Q: How can a small helical binder suit a surface that mixes greasy side chains, charged groups and strand backbone? The target is SsrA-binding protein from an unclassified Candidatus Omnitrophota bacterium.

Its sequence is: MTGQEEVELVARNPTAGRDFYILETVEAGLVLQGAEVKSIRAHRVHLRDSFARMDGPGITLYNLEISPYAQAGSFAPEPKRPRRLLLHKAQIARLTAQVSQLGMTLIPTKLYFKRGYAKIELGVAKGKKTFDKRETIRRREADREMARALKSRGHASR

The starting minibinder is: DSEIIEEILKKMSKMPDETFRRTALELIELYRKYFGGDSTVKFEVLSIMSRKEILALVVIYLESLQ

This is the structural model for those sequences.
Amino acid sequence: MTGQEEVELVARNPTAGRDFYILETVEAGLVLQGAEVKSIRAHRVHLRDSFARMDGPGITLYNLEISPYAQAGSFAPEPKRPRRLLLHKAQIARLTAQVSQLGMTLIPTKLYFKRGYAKIELGVAKGKKTFDKRETIRRREADREMARALKSRGHASR
Amino acid sequence: DSEIIEEILKKMSKMPDETFRRTALELIELYRKYFGGDSTVKFEVLSIMSRKEILALVVIYLESLQ
Repeated sequence: MTGQEEVELVARNPTAGRDFYILETVEAGLVLQGAEVKSIRAHRVHLRDSFARMDGPGITLYNLEISPYAQAGSFAPEPKRPRRLLLHKAQIARLTAQVSQLGMTLIPTKLYFKRGYAKIELGVAKGKKTFDKRETIRRREADREMARALKSRGHASR
Repeated sequence: DSEIIEEILKKMSKMPDETFRRTALELIELYRKYFGGDSTVKFEVLSIMSRKEILALVVIYLESLQ
């Protein structure tokens, strides 16, 4: 049977698709320390509330939590240390333009292994909650003002 | 080439909204074809963006071809 590229899913970001419109995704490499690889293979990782930002010439992932594996002892890396993402130069340039010109946010959606290397699926996203909440609030306020105006002026048709 | 991009944007600005948004998606997908990737830009996301935002996105992708 023909082989397919094998992917081992480790974690999903539970809020990404719920809180954001994901315009597109790109695959990025994730720079890890040796002890962290063991933790990730044990699924001791959390993507909730993580995000990526432009950091000089590259992109850094913040708030990725990798819990210490028990055998790491007192030399374990900080669980939430910032981590460099590996992307091609052209991808970085495009993502930079999308963030700076369109106000997009970079949100990790998945962490997985591919060909033995840790990968992040990085989503280019617009937030849902701020967008929807503001419009809903404005609509409700407009409806209330209209209802008050009609009520106070209902006698004008005498 | 900025002249080519400007001509494309001029043509797109005259399109009805549905044709405009589908044309934007096609141009972005053409870019992805050249650079190879598995992700797709979703049409439903373009439906929540303004025409000005979509034009800026198209420019970003077209300039990436240069």

A: It has to cover the nonpolar parts while giving buried polar groups hydrogen-bond partners. All structures and binding effects here are predictions, so experiments might disagree. Each trial is compared with the parent sequence, the best design so far.

Q: Good or bad for binding: Val45→Thr with Ile60→Leu in the binder?

A: Bad, by prediction, so the parent sequence stays. Val45 rests on target Tyr21 and Leu23, and Ile60 on the target helix from Arg94 to Leu102. The variant cannot be placed reliably; added polarity or altered branching may spoil the fit.

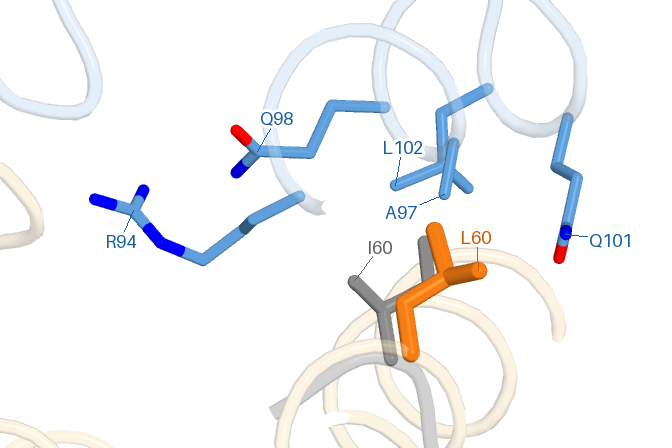
Ile60→Leu overlaid on the earlier pose, with the old side chain gray, the new orange, and target Arg94, Ala97, Gln98, Gln101 and Leu102 blue. Each close-up shows one of several predicted models, with close polar atoms joined by dashes; only those that persist from model to model count as bonds in the text.

Q: How do Thr40→Glu and Ile48→Leu look for binding?

A: Promising: predicted binding improves, and both swaps are kept. Position 40 still grazes target Leu23 and Glu24, and position 48 still meets target Tyr21. A new hydrogen bond from binder Ser39 to target Thr25 may contribute.

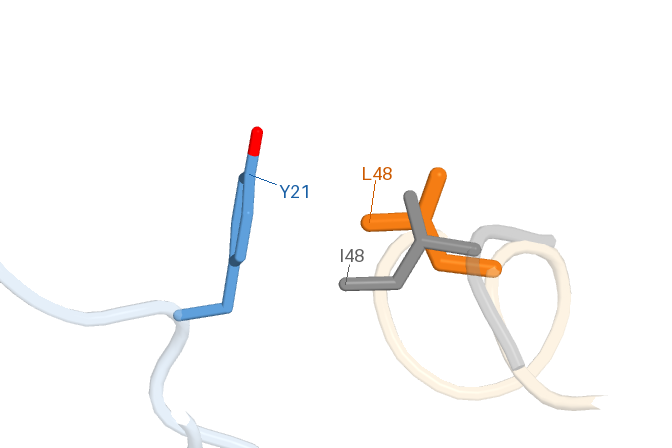
Ile48→Leu beside target Tyr21.

Q: Is the Val45→Ile, Glu53→Tyr variant an upgrade or a downgrade?

A: A large predicted downgrade, and it is dropped. Glu53 touches target Leu102 and forms a salt bridge with target Lys126. Tyrosine cannot supply that charge, and isoleucine may crowd position 45, though no dependable complex emerges to confirm either idea.

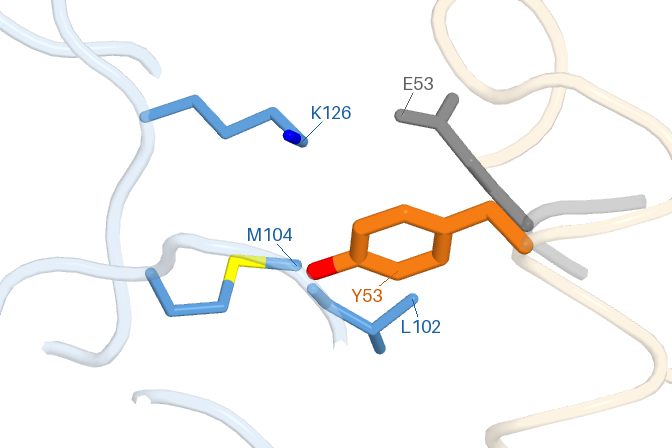
Glu53→Tyr overlaid on the earlier pose near target Leu102, Met104 and Lys126.

Q: If the parent sequence acquires Ser39→His and Val45→Met, which way does binding move?

A: Downward, the prediction says, so neither stays. The variant's placement is uncertain, but histidine may disrupt Ser39's hydrogen bonds to target Thr25, and methionine may be too long for valine's spot.

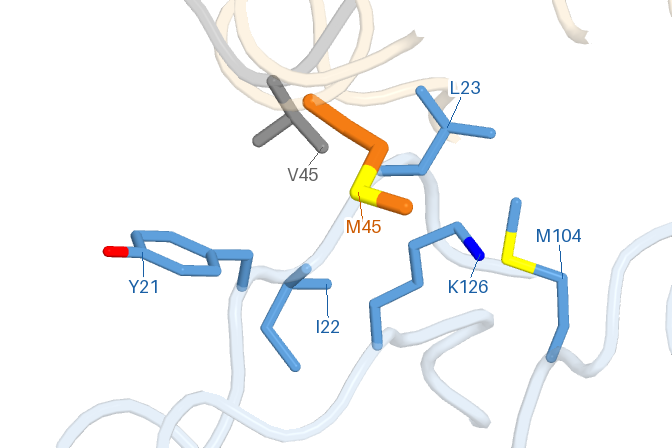
Val45→Met overlaid on the earlier pose near target Tyr21, Leu23, Met104 and Lys126.

Q: Good or bad: Asp38→Trp with Lys42→Met?

A: Bad for modelled binding; both are discarded. Asp38 lies against target Val26 and hydrogen-bonds to the backbone of target Glu27, an arrangement bulky tryptophan may upset. Lys42 bonds to target Leu23 through its backbone, which methionine could also do. No trustworthy pose settles the matter.

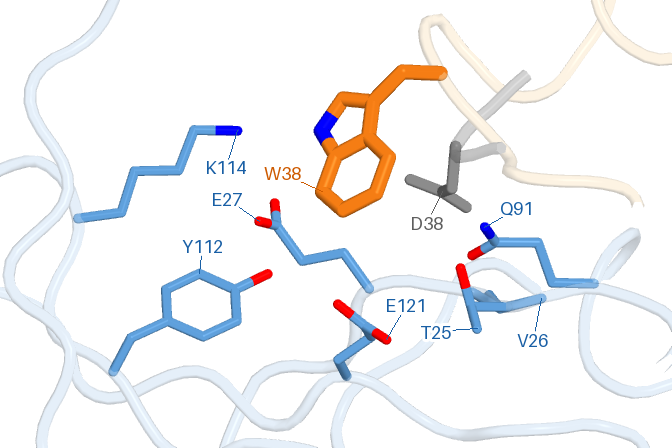
Asp38→Trp overlaid on the earlier pose near target Thr25, Val26 and Glu27.

Q: How does a trial of Asp38→Glu, Val45→Leu and Tyr61→Arg look?

A: Very poor; predicted binding deteriorates sharply, and the parent sequence stands. Tyr61 hydrogen-bonds to target Glu24 and Arg94. Arginine would bring positive charge near the latter, but with three swaps and no clear docking, repulsion is only a guess.

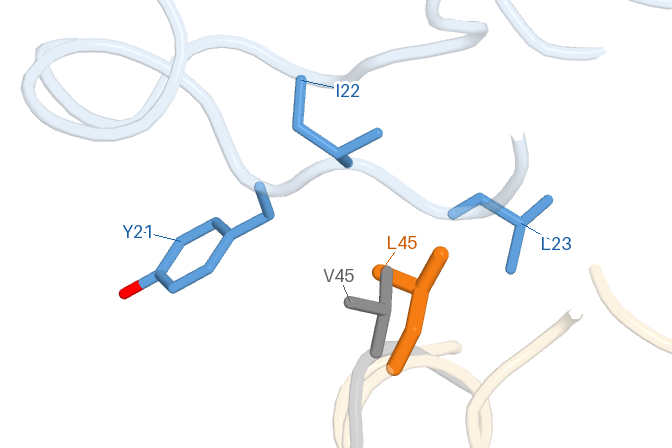
Val45→Leu overlaid on the earlier pose by target Tyr21, Ile22 and Leu23.

Q: Upgrade or downgrade: Arg32→Gln, Gly37→Ala and Val41→Gln?

A: A predicted upgrade, and all three carry forward. Previously unengaged, position 32 now hydrogen-bonds to target Leu23's backbone, and position 37 meets target Glu24. Position 41 leaves target Leu23 and Glu24 to lie on Tyr21 and bond to Ile22's backbone. Glutamine's amide plausibly suits this exposed strand.

The binder also shifts: its Ser39 and Lys42 lose their hydrogen bonds, its Glu44 reaches target Tyr21, and its Val45 and Met49 reach target Lys126.

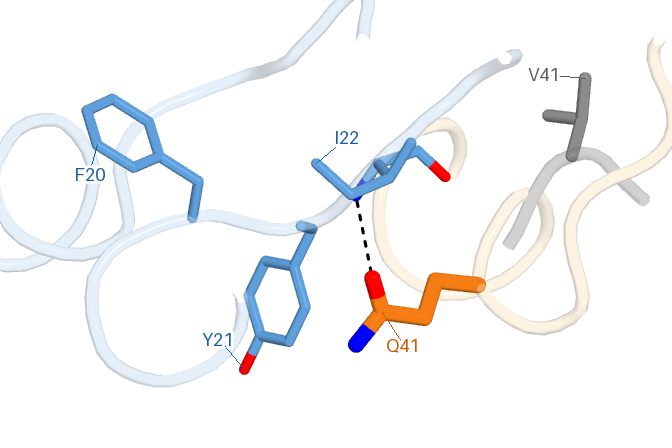
Val41→Gln by target Phe20, Tyr21 and Ile22, with the old binder overlaid on the new pose.

Q: Suppose we add Asp38→Val and Lys42→Val. Where does binding go?

A: Upward, as modelled, so both stay. Position 38 loses its faint touch on target Thr25, and position 42 only brushes the strand. Binder Ser39 gains target Leu23 while binder Met49 loses target Lys126. These contacts do not explain the gain.

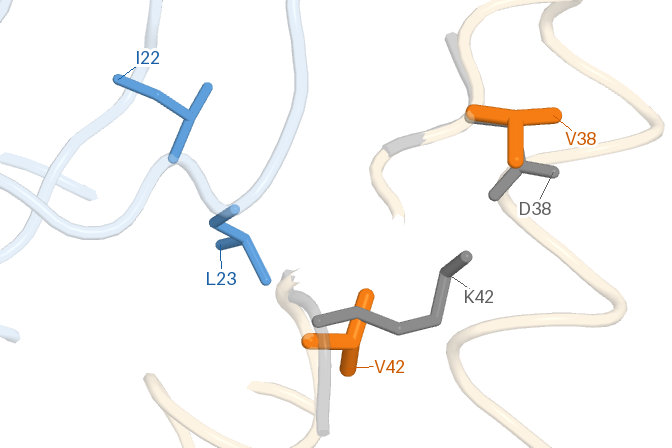
Lys42→Val and Asp38→Val with target Ile22 and Leu23.

Q: Good or bad: Gln41→Tyr with Ala56→Leu?

A: Bad, by prediction, and neither is kept. Leu56 settles against target Leu102, Tyr41 covers target Tyr21 and Ile22, and binder Ser39 gains a hydrogen bond. Losing glutamine's bond to target Ile22's backbone may outweigh all that.

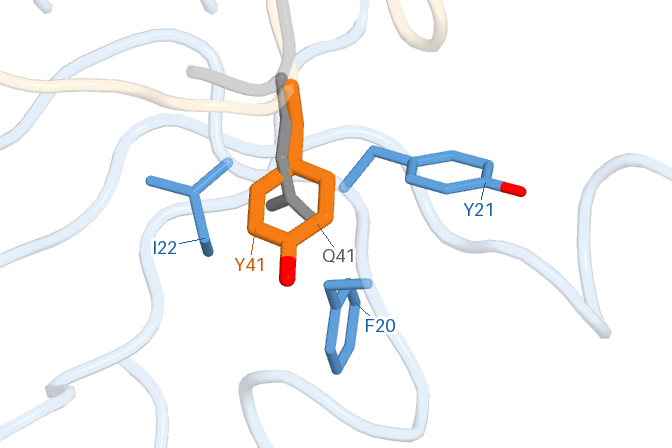
Gln41→Tyr beside target Phe20, Tyr21 and Ile22.

Q: How do Ala37→Leu and Ser39→Tyr look?

A: Very poor; expected binding falls steeply, and both are rejected. Ala37 skims target Thr25, while Ser39 nestles against target Ile22 and Leu23, bonding to the former's backbone. The variant finds no convincing position, perhaps because the loop lacks room for this bulk.

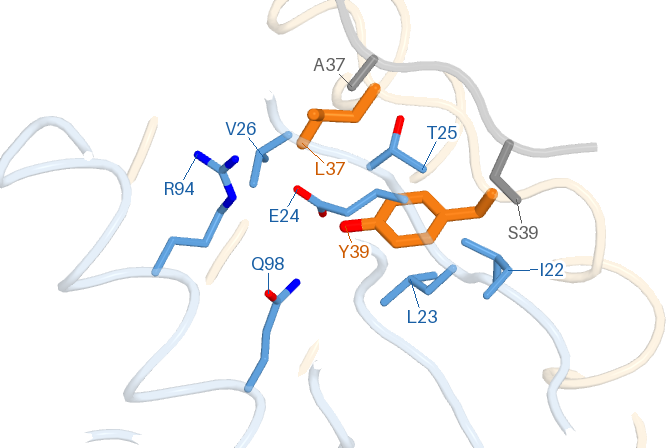
Ser39→Tyr and Ala37→Leu overlaid on the earlier pose along target Ile22 to Val26.

Q: Is Tyr34→Lys with Ala56→Gln an upgrade or a downgrade?

A: A computed upgrade, giving a new parent sequence. Position 34 has no lasting contact either way, but Gln56 leans on target Leu102, which alanine scarcely reaches. The binder shifts, setting its Phe35 on target Arg94 and its Ala37 on target Glu24, and pairing its Val38 backbone with target Thr25. These gains may outweigh binder Ser39's lost bond to target Ile22.

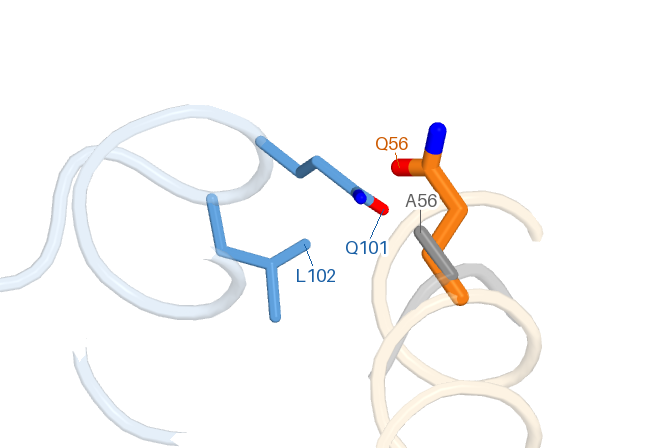
Ala56→Gln beside target Gln101 and Leu102.

Q: With Phe35→Glu and Glu40→Asn, which direction would binding move?

A: Downward, in the prediction, so neither is adopted. Phe35 lies on target Arg94, while Glu40 now pairs backbones with target Leu23 and hydrogen-bonds to target Thr25. Both replacements disengage, and either loss could matter.

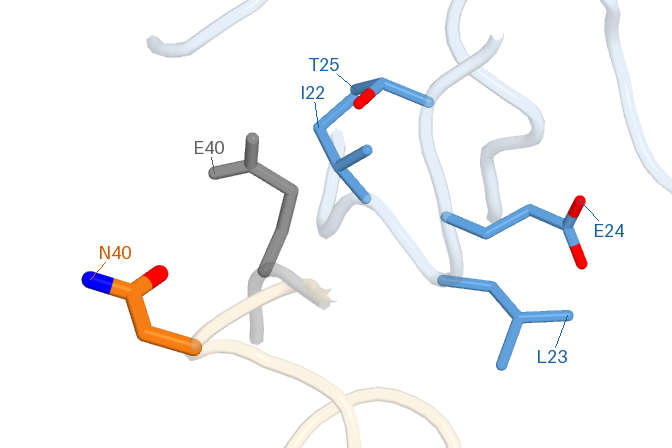
Glu40→Asn along target Ile22 to Thr25.

Q: Good or bad: Val38→Leu, Leu48→Ile and Glu53→Met?

A: Very bad for predicted binding; all are dropped. Position 38 loses its backbone bond to target Thr25, position 48 loses target Phe131, and position 53 loosens from target Leu102. The binder moves, breaking its Gln32 bond to target Leu23. New contacts with target Asp143 and Met146 apparently cannot compensate.

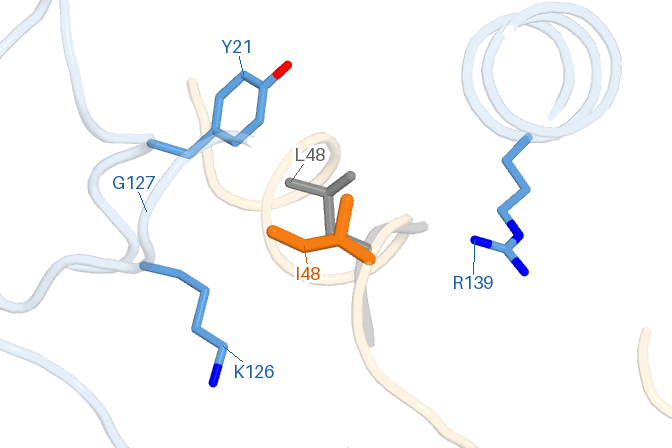
Leu48→Ile near target Tyr21 and Lys126, with the old binder overlaid on the new pose.

Q: How does a trial of Pro16→Gly and Phe35→Leu look?

A: Promising: modelled binding improves, and both carry forward. Leu35 rests on target Arg94 as phenylalanine does, position 16 stays out of steady contact, and binder Leu48 loses target Phe131. The contacts offer no clear reason for the gain.

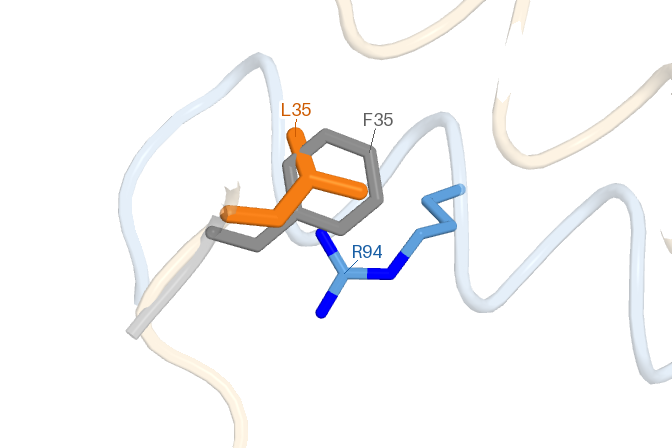
Phe35→Leu beside target Arg94.

Q: Upgrade or downgrade: Gln41→Asn with Gln56→Thr?

A: Neither; a predicted sideways move that leaves the parent sequence unchanged. Asn41 preserves both hydrogen bonds to target Ile22, and Thr56 still meets target Leu102, so shorter polar side chains seem adequate.

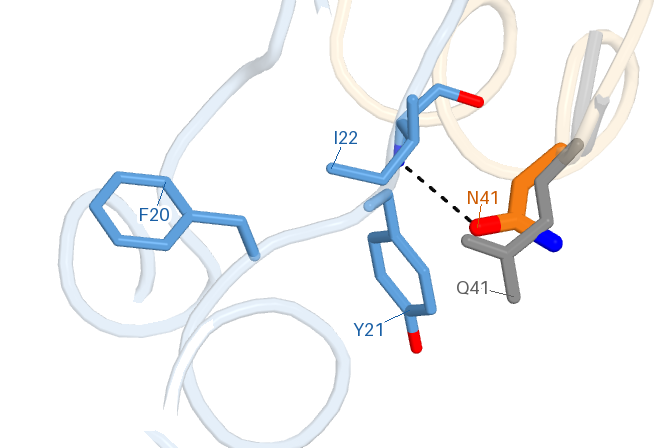
Gln41→Asn beside target Phe20, Tyr21 and Ile22.

Q: If the parent sequence takes Glu40→His and Gln41→Trp, where does binding head?

A: Far downward, as computed, so both are set aside. Glu40 and Gln41 pair backbones with target Leu23 and Ile22. Two rings might obstruct that close approach, though the variant's geometry is unresolved.

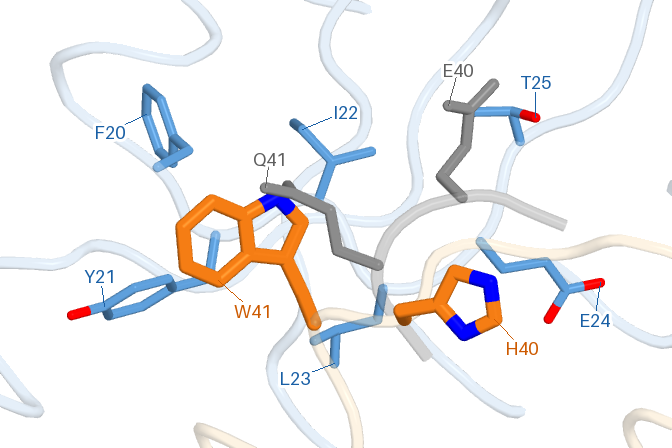
Gln41→Trp and Glu40→His overlaid on the earlier pose along target Phe20 to Thr25.

Q: Good or bad: Ser39→Met with Met49→Trp?

A: Very bad, by prediction, and neither stays. Position 39 only grazes target Leu23 either way. Met49 touches target Leu102, Met104 and Lys126, whereas tryptophan misses the lysine. Binder Val45 and Leu48 lose it too, and binder Glu40 loses its bond to target Thr25, suggesting the rigid ring displaces its neighbours.

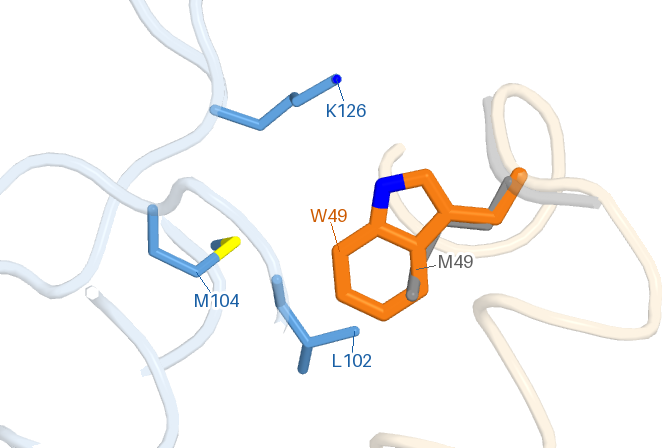
Met49→Trp by target Leu102, Met104 and Lys126, with the old binder overlaid on the new pose.

Q: Which design comes out best overall?

A: The one completed by Pro16→Gly and Phe35→Leu, with a confidently modelled interface and far better predicted binding than the start. It also carries Gln32, Lys34, Ala37, Val38, Glu40, Gln41, Val42, Leu48 and Gln56.

Its sequence is: DSEIIEEILKKMSKMGDETFRRTALELIELYQKKLGAVSEQVFEVLSLMSRKEILQLVVIYLESLQ

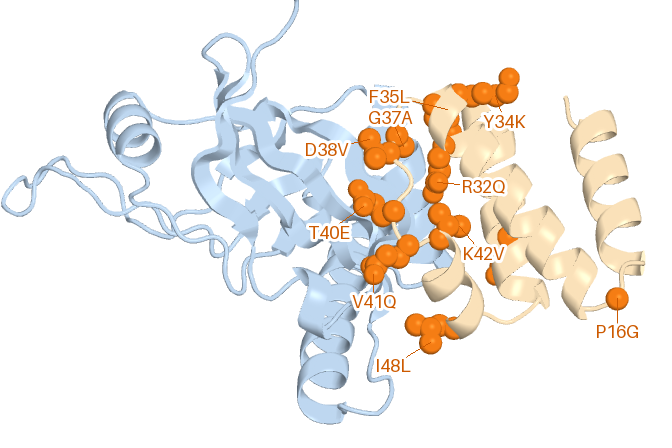
The whole final complex, with the target pale blue, the binder pale orange and side chains that differ from the start as orange spheres.

Q: So what does this target want from a binder?

A: The predictions favor hydrogen bonds along the target strand from Ile22 to Thr25, supplied by binder Gln32 and the loop residues Val38, Glu40 and Gln41. An amide suits position 41, and glutamate suits 40 despite nearby target Glu121.

They also favor aliphatic packing: binder Val45, Leu48, Met49 and Leu57 over target Tyr21, Leu23, Leu102, Met104 and Lys126. Binder Leu35, Glu53, Gln56 and Ile60 cover the target helix, while binder Tyr61 hydrogen-bonds to target Glu24 and Gln98.

On the binder, they disfavor bulk at 39, aromatic rings at 41 or 49, and every tested replacement of Val45 or Glu53. Since the swaps always come in groups, each single-position preference remains an inference.